Engineer: The target is a DUF1795 domain-containing protein from Psychrobacter.

Target sequence: MKKTVAFACLVGLSQLAVSQTALAKEYCNSRFDYCVDVPSQLKWMPESTNGDGRHFKLANSPAEILIYGSHGPSVLDYTDQQYLAAQKRDYHANTVVTYERKKGSTYTVSGYDENGRIYYHVIKVKNGTQAQLAFNYPKSEKQKMDRIVGQMARSFKLY

Starting binder: MKKIELTNEEIEKILLKFHKDSIAYPEQKLFVKREIKEISEEKGLTREEMIEKIYKLLLAFNFVAEDPEETKKEIDELIDEVKK

Co-folded model of the target and the binder:
């Protein structure tokens, strides 16, 4: 008597992968050998005069987006791990840390900065060089920024 | 001149003279202040050695251009100025 089975199944698998690479352009810094994929909605501000890095800007937003490198570890005579430990100590002393993860040569940390803005910072170290990807923005910008932060942080590499 | 310990307020006054055009300054200011304070408190340094370490730190974060003789002279003068 009832056999109306079965059409209900399966839907859902057709939207699982959307490539974002066509919507982003890669920035590589030749001085410090780091790269990041920059989502197309961001304006590229000029690279700094000495070639350390640059800001990116989201239209109609006060969000601050920065990437740069330095020879901080080697000049300070720190090992790469000592440099990350010193950075971690500084974040705990000067900010409200709500999330952190240290994995190998990468320290990721987020929370609230001294001005009450959300920050999300990624620091990578390699062979006495560091690079930092940094986002600072008001809580009101969180919805706009979450995807940008995730996309850029995932693509950020120090070679 | 003898090496001299610096307070956080004195260090901030010194950094205000050097942060021009530094892309790293907003993100590394507090870290650099802590490192300068520790350098100024490090036992066994001469004043010249302390100034050399401060110069290298400022250079590492692009707070200054690579001009060691002029910059170290300026650091030395600023230390005296903030202690007045």
């Amino acid at each position: 008597m009832k056999k109306t089975v079965a059409f209900a199944c399966l839907v859902g698998l057709s939207q699982l992968a959307v490539s974002q690479t066509a919507l982003a352009k890669e920035y590589c810094n030749s001085r410090f050998d780091y790269c990041v994929d920059v989502p197309s909605q961001l304006k590229w501000m000029p690279e700094s005069t000495n070639g350390d890095g640059r800001h990116f800007k989201l239209a109609n937003s006060p969000a601050e987006i920065l990437i740069y490198g330095s020879h901080g570890p080697s000049v300070l005579d720190y090992t790469d791990q000592q440099y990350l430990a010193a950075q971690k100590r500084d974040y705990h002393a000067n900010t409200v840390v709500t999330y952190e993860r240290k994995k190998g040569s990468t320290y990721t940390v987020s929370g609230y900065d001294e001005n009450g803005r959300i920050y999300y910072h990624v620091i990578k170290v390699k062979n006495g060089t560091q690079a930092q990807l940094a986002f600072n923005y008001p809580k009101s910008e969180k919805q706009k920024m979450d995807r940008i932060v995730g996309q850029m942080a995932r693509s950020f590499k120090l070679y | 001149m003898k090496k001299i310990e610096l307070t956080n307020e004195e260090i901030e006054k010194i950094l205000l003279k050097f942060h021009k055009d530094s892309i790293a300054y907003p993100e590394q200011k507090l870290f650099v202040k802590r490192e300068i304070k520790e350098i100024s408190e490090e036992k066994g340094l001469t004043r010249e050695e302390m100034i050399e370490k401060i110069y290298k730190l400022l250079l590492a974060f692009n707070f200054v251009a690579e001009d060691p003789e002029e910059t170290k002279k300026e650091i030395d003068e600023l230390i005296d100025e903030v202690k007045k």

Analyst: Every structure here is predicted, and every shift in binding is computed from those structures rather than measured.

Engineer: The first step changes the binder by Ile4Val and Glu35Leu. What happens?

Analyst: Computed binding goes up, and this becomes the working design. Binder position 4 has no lasting target contact either way. In helix 2, Glu35 hydrogen-bonds to target Tyr78, a contact leucine gives up, while binder Ile23 newly reaches target Asp52 and Tyr68. The benefit may be indirect, and neither change can be credited alone.

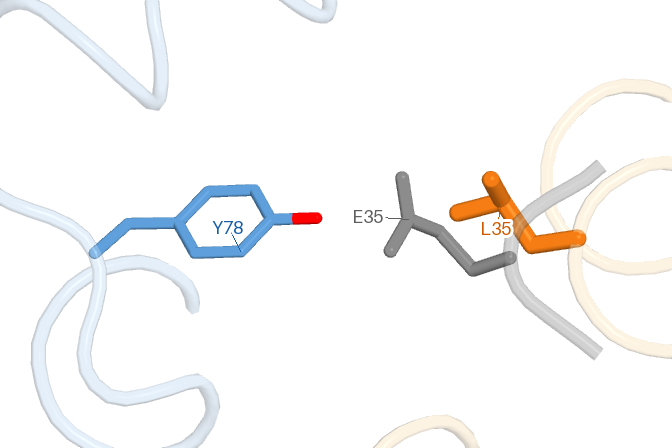
Glu35Leu beside target Tyr78, with the old side chain gray, the new one orange and target residues blue. These views use one predicted model apiece and draw its polar contacts as dashes; the text counts only contacts that most of the models share.

Engineer: What about Ser22Pro, Phe31Arg, Ala60Ser and Asn62Arg together?

Analyst: They are predicted to be very harmful and are dropped. The variant cannot be placed reliably on the target. In the working design, binder Ala60 hydrogen-bonds through its backbone to target Ser70 and Gly72, and binder Asn62 bonds to target Asp52 and the Gly69 backbone. Disturbing that network is one possible cause.

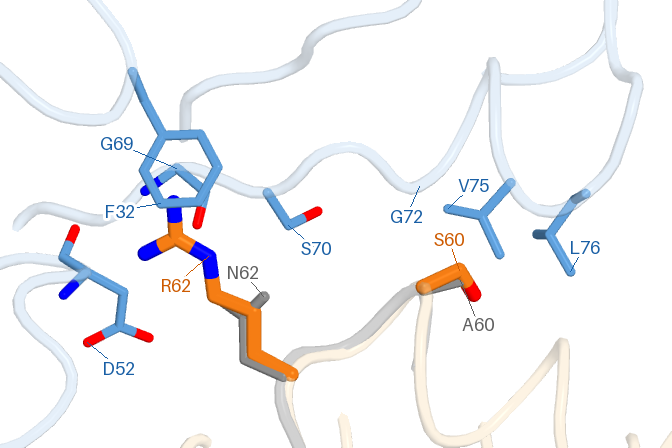
Asn62Arg and Ala60Ser, laid onto the earlier pose, near target Asp52, Gly69, Ser70 and Gly72.

Engineer: And Phe61His, in helix 3?

Analyst: Computed binding falls sharply, so phenylalanine stays. Its ring rests against target Leu76 and Tyr83, whereas the histidine variant has no dependable placement. A more polar ring probably suits this hydrophobic patch poorly.

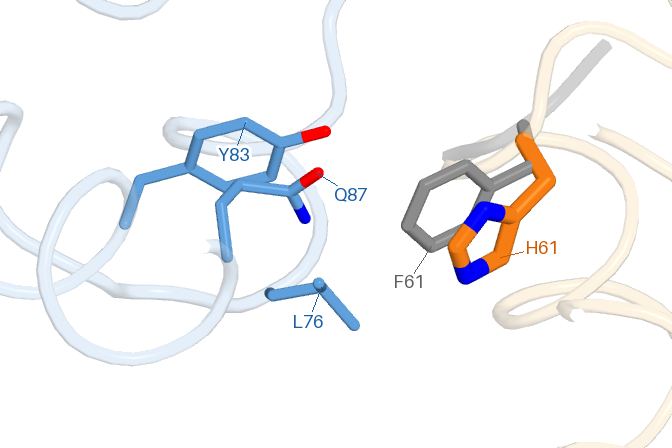
Phe61His with target Leu76, Tyr83 and Gln87.

Engineer: How does Ala60Glu fare?

Analyst: It is predicted to be severely damaging and is discarded. Alanine nestles against target Gly72, Val75 and Leu76, and with glutamate the binding arrangement becomes uncertain. Such a close approach likely leaves little room for a long, charged side chain.

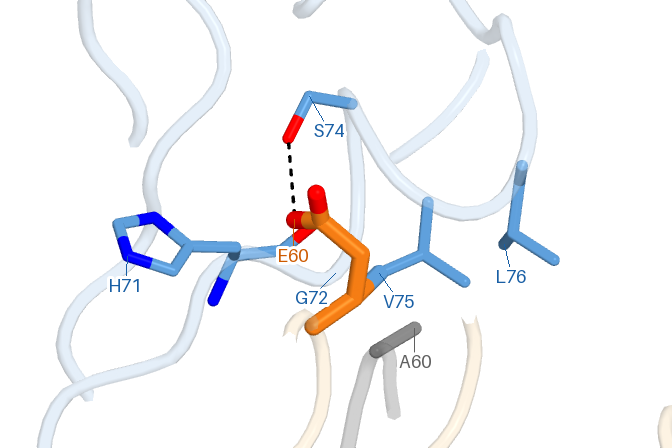
Ala60Glu with target Gly72, Val75 and Leu76.

Engineer: What does Glu27Ile do in helix 2?

Analyst: It is predicted to be highly beneficial and joins the working design. Glutamate touches target Leu66 and hydrogen-bonds to target Asn136, but lies near the like charge of target Glu64. Isoleucine fits against target Leu66, Tyr68, Gln132 and Ala134. Relief from repulsion and better nonpolar packing plausibly both contribute.

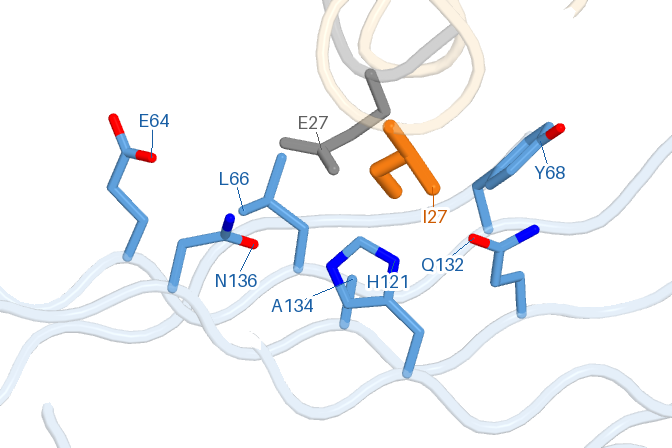
Glu27Ile among target Glu64, Leu66, Tyr68, Gln132 and Ala134.

Engineer: What comes of Phe63Leu?

Analyst: Computed binding goes down, so it is not kept. Neither side chain at this loop position holds a contact with the target. Binder Phe31 loses target Ala86 and binder Ile23 gains target Ser48, but the contacts don't clearly explain the result.

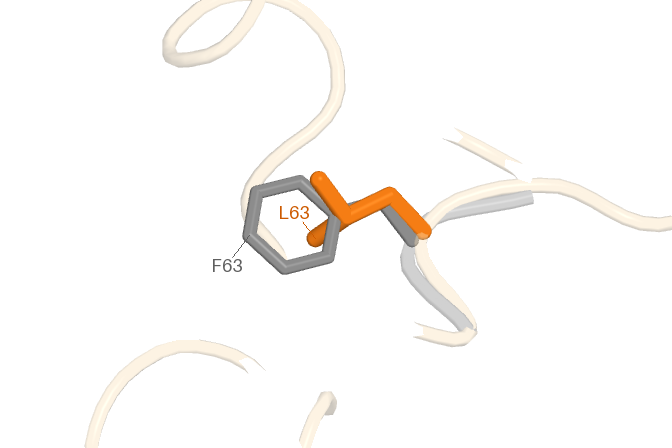
Phe63Leu, with no target residue near enough to draw.

Engineer: Suppose Gln28Phe, Lys29Trp, Leu35Ile and Asn62Leu come together.

Analyst: The set is predicted to be strongly deleterious, and the working design stands. Binder Gln28 loses its hydrogen bonds to target Tyr83 and Gln87, and position 62 loses those to target Asn50, Asp52 and Gly69. None of the new residues makes a firm contact. Replacing polar partners with hydrophobic ones may be the cost, though no change is isolated.

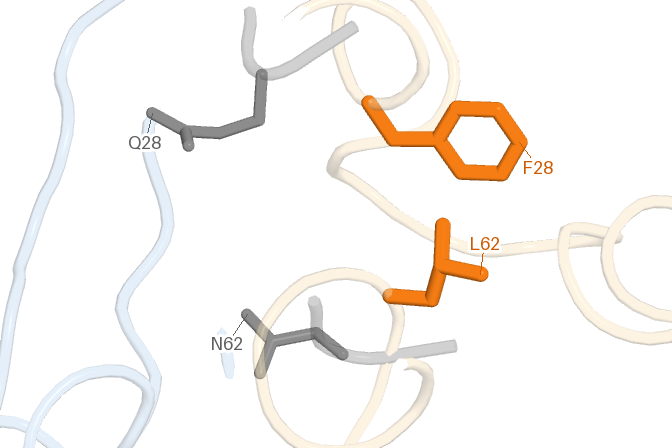
Asn62Leu and Gln28Phe, with the old binder laid onto the new pose and no target residue near enough to draw.

Engineer: How about Ile27Asp?

Analyst: It is predicted to be harmful, so isoleucine remains. Aspartate hydrogen-bonds to target Tyr68 and Gln132 but leaves target Leu66 and Ala134. The new bonds apparently don't repay the lost packing and the cost of drawing a charge out of water.

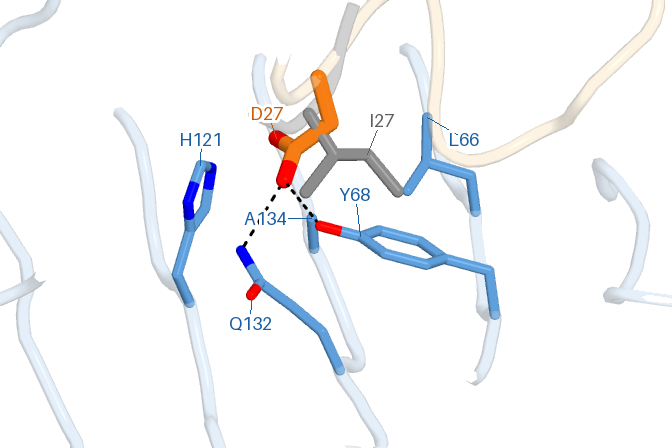
Ile27Asp with target Leu66, Tyr68, Gln132 and Ala134.

Engineer: And Phe31Tyr, further along helix 2?

Analyst: Computed binding drops steeply, and the change is set aside. Phenylalanine lies against target Leu76, Tyr78, Tyr83 and Ala86, while tyrosine only grazes target Gln87 and Asp90. The added hydroxyl may be hard to accommodate in the original site, displacing the ring.

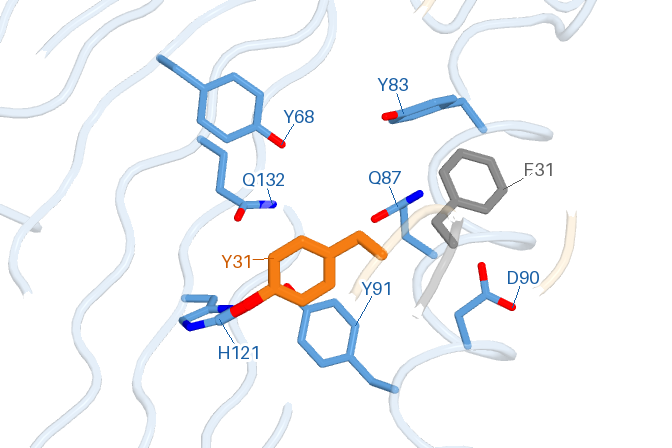
Phe31Tyr with target Tyr83, Gln87 and Asp90.

Engineer: What is the effect of Arg34Asn?

Analyst: It is predicted to be neutral, and the working design keeps arginine. The salt bridge from helix 2 to target Asp90 dwindles to a faint contact, which suggests that this charge pair adds little overall.

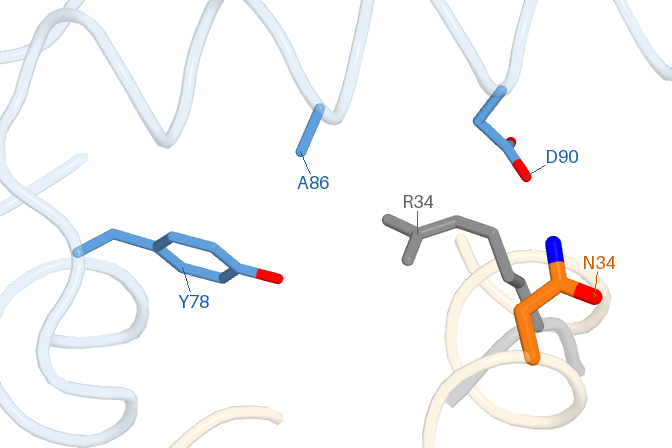
Arg34Asn with target Tyr78, Ala86 and Asp90.

Engineer: Take Ile23Gln, Ala24Pro, Leu30Gln and Leu59Ala as one step.

Analyst: Together they are predicted to be very damaging and are rejected. In the working design, binder Ile23 covers target Gly53, Arg54, His55 and Tyr68. Binder Ala24, Leu30 and Leu59 meet target Tyr68, Asn94 and Val75, respectively. The variant has no trustworthy placement, perhaps through lost hydrophobic surface or a loop constrained by proline.

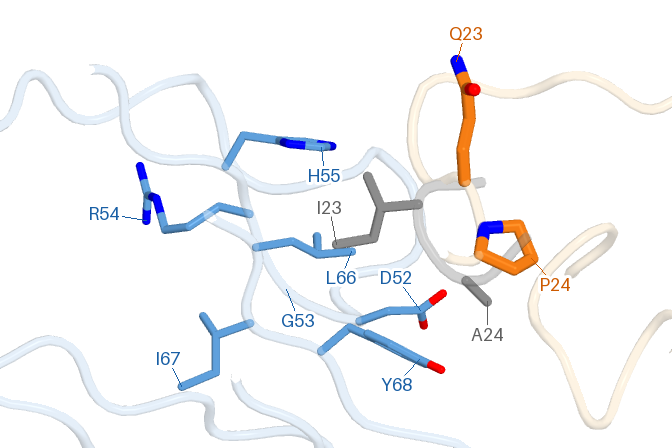
Ile23Gln and Ala24Pro near target Gly53, Arg54, His55 and Tyr68.

Engineer: What about Val32Leu with Phe61Asn?

Analyst: Computed binding declines, so neither is adopted. Binder position 32 has no stable contact before or after. Binder Phe61 by now only brushes target Leu76, and asparagine loses even that. Binder Ile23 and Ile27 also leave target Tyr68, suggesting a wider shift of the interface.

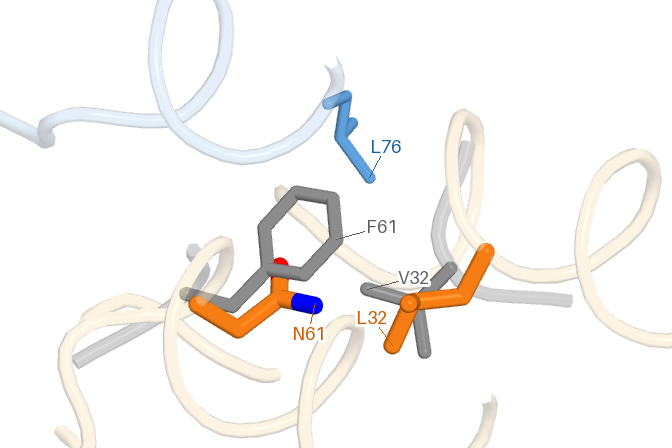
Phe61Asn and Val32Leu with target Leu76.

Engineer: How does Ile27Ser compare with the working design?

Analyst: It is predicted to be deleterious and is passed over. Serine hydrogen-bonds to target Gln132 but gives up target Leu66, Tyr68 and Ala134. As with aspartate, polar bonding seems a poor substitute for nonpolar bulk.

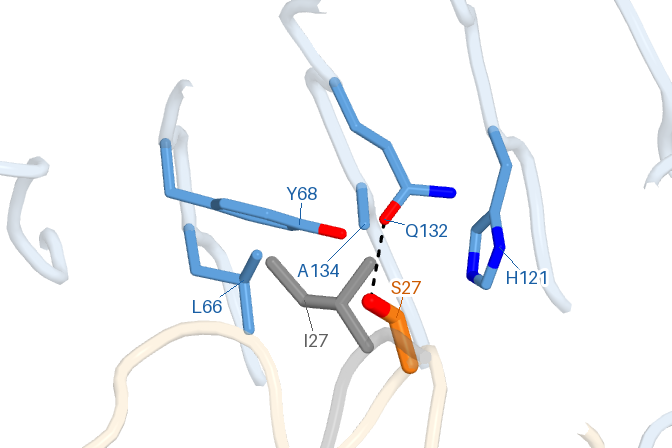
Ile27Ser with target Leu66, Tyr68, Gln132 and Ala134.

Engineer: And Ile27Phe with Ala65Pro?

Analyst: Computed binding goes far down, and both are dropped. Phenylalanine keeps target Leu66 and Ala134 and reaches His121, but loses Tyr68 and Gln132. Binder loop position 65 makes no lasting contact in either form. The ring may fit poorly, or proline may distort the loop; this step cannot separate the two.

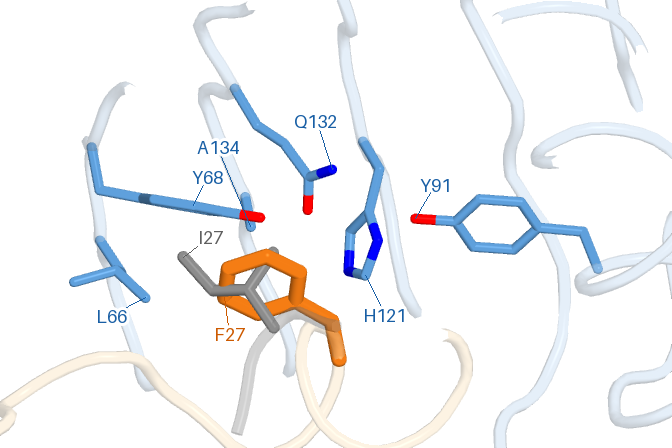
Ile27Phe with target Leu66, Tyr68, His121, Gln132 and Ala134.

Engineer: What does Ile23Tyr do?

Analyst: It is predicted to be harmful, so this loop keeps isoleucine. Tyrosine retains the old contacts, adds target Ser48 and Leu66, and hydrogen-bonds to target His55 and, through its backbone, Asp52. The contacts don't explain the loss: touching more of the target need not improve predicted binding.

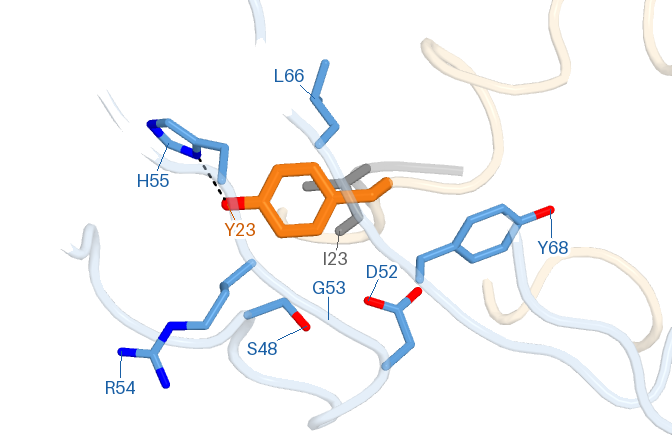
Ile23Tyr with target Ser48, Asp52, His55 and Leu66.

Engineer: What follows from Asn8Asp, His19Lys, Phe31Pro and Val32Leu?

Analyst: The combination is predicted to be advantageous and becomes the working design. Binder positions 8 and 19, in helix 1, and 32 have no persistent target contacts. Proline trades the phenylalanine's hydrophobic patch for target Asp90, while binder Pro26 gains target Leu66 and binder Ile27 exchanges target Tyr68 for His121. Proline often bends a helix, so helix 2 may settle differently, but no single change earns the credit.

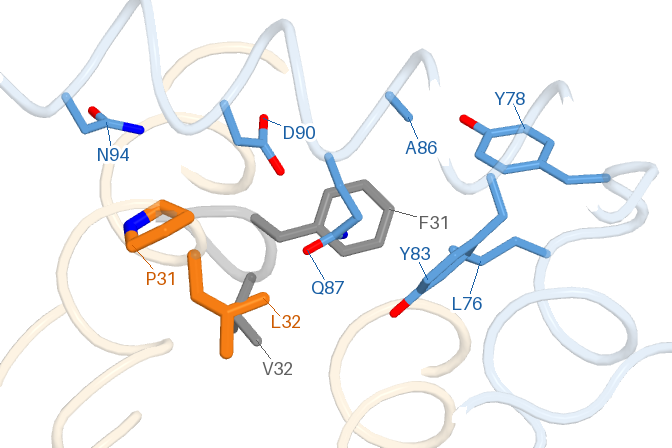
Phe31Pro and Val32Leu with target Leu76, Tyr78, Tyr83, Ala86 and Asp90.

Engineer: How do Ile27Ser and Leu30Lys fare together?

Analyst: They are predicted to be highly deleterious and are not carried forward. Serine only skims target Leu66 and loses target His121, Gln132 and Ala134. Lysine forms a salt bridge with target Glu114 but leaves target Asn94. Serine's earlier result suggests it bears some of the blame, while lysine's share is unknown.

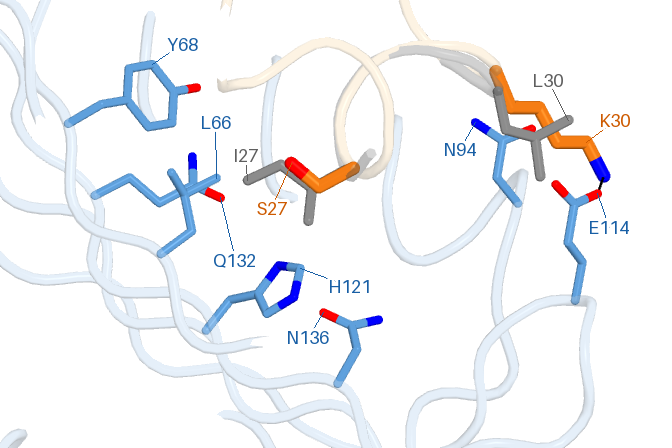
Ile27Ser and Leu30Lys with target Leu66, Asn94, Glu114, His121 and Gln132.

Engineer: Which design is best overall?

Analyst: The one carrying Ile4Val, Asn8Asp, His19Lys, Glu27Ile, Phe31Pro, Val32Leu and Glu35Leu. Its computed binding is far better than the start's, and its interface is confidently predicted.

Its sequence: MKKVELTDEEIEKILLKFKKDSIAYPIQKLPLKRLIKEISEEKGLTREEMIEKIYKLLLAFNFVAEDPEETKKEIDELIDEVKK

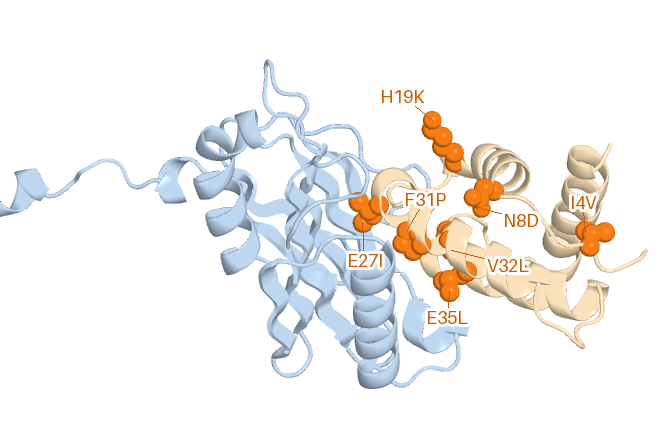
The whole final complex, with the target pale blue, the binder pale orange and side chains that differ from the start as orange spheres.

Engineer: So what does this target want from a binder?

Analyst: Most clearly, the predictions favor a branched hydrophobic residue, isoleucine, at binder position 27, against target Leu66, His121, Gln132 and Ala134. They prefer isoleucine over tyrosine at 23, across target Gly53 to His55. In helix 3 they favor a small alanine at 60, beside target Val75 and Leu76, and phenylalanine at 61. Binder Asn62, bonding to target Asp52 and Gly69, also looks worth keeping, though that evidence comes from grouped changes.

The predictions disfavor acidic or small polar residues at binder position 27, a long charged one at 60, more polar ones at 61 and tyrosine at 31, although proline there is accepted alongside other changes. Overall, they favor snug nonpolar contacts, and new hydrogen bonds or salt bridges do not make up for losing them.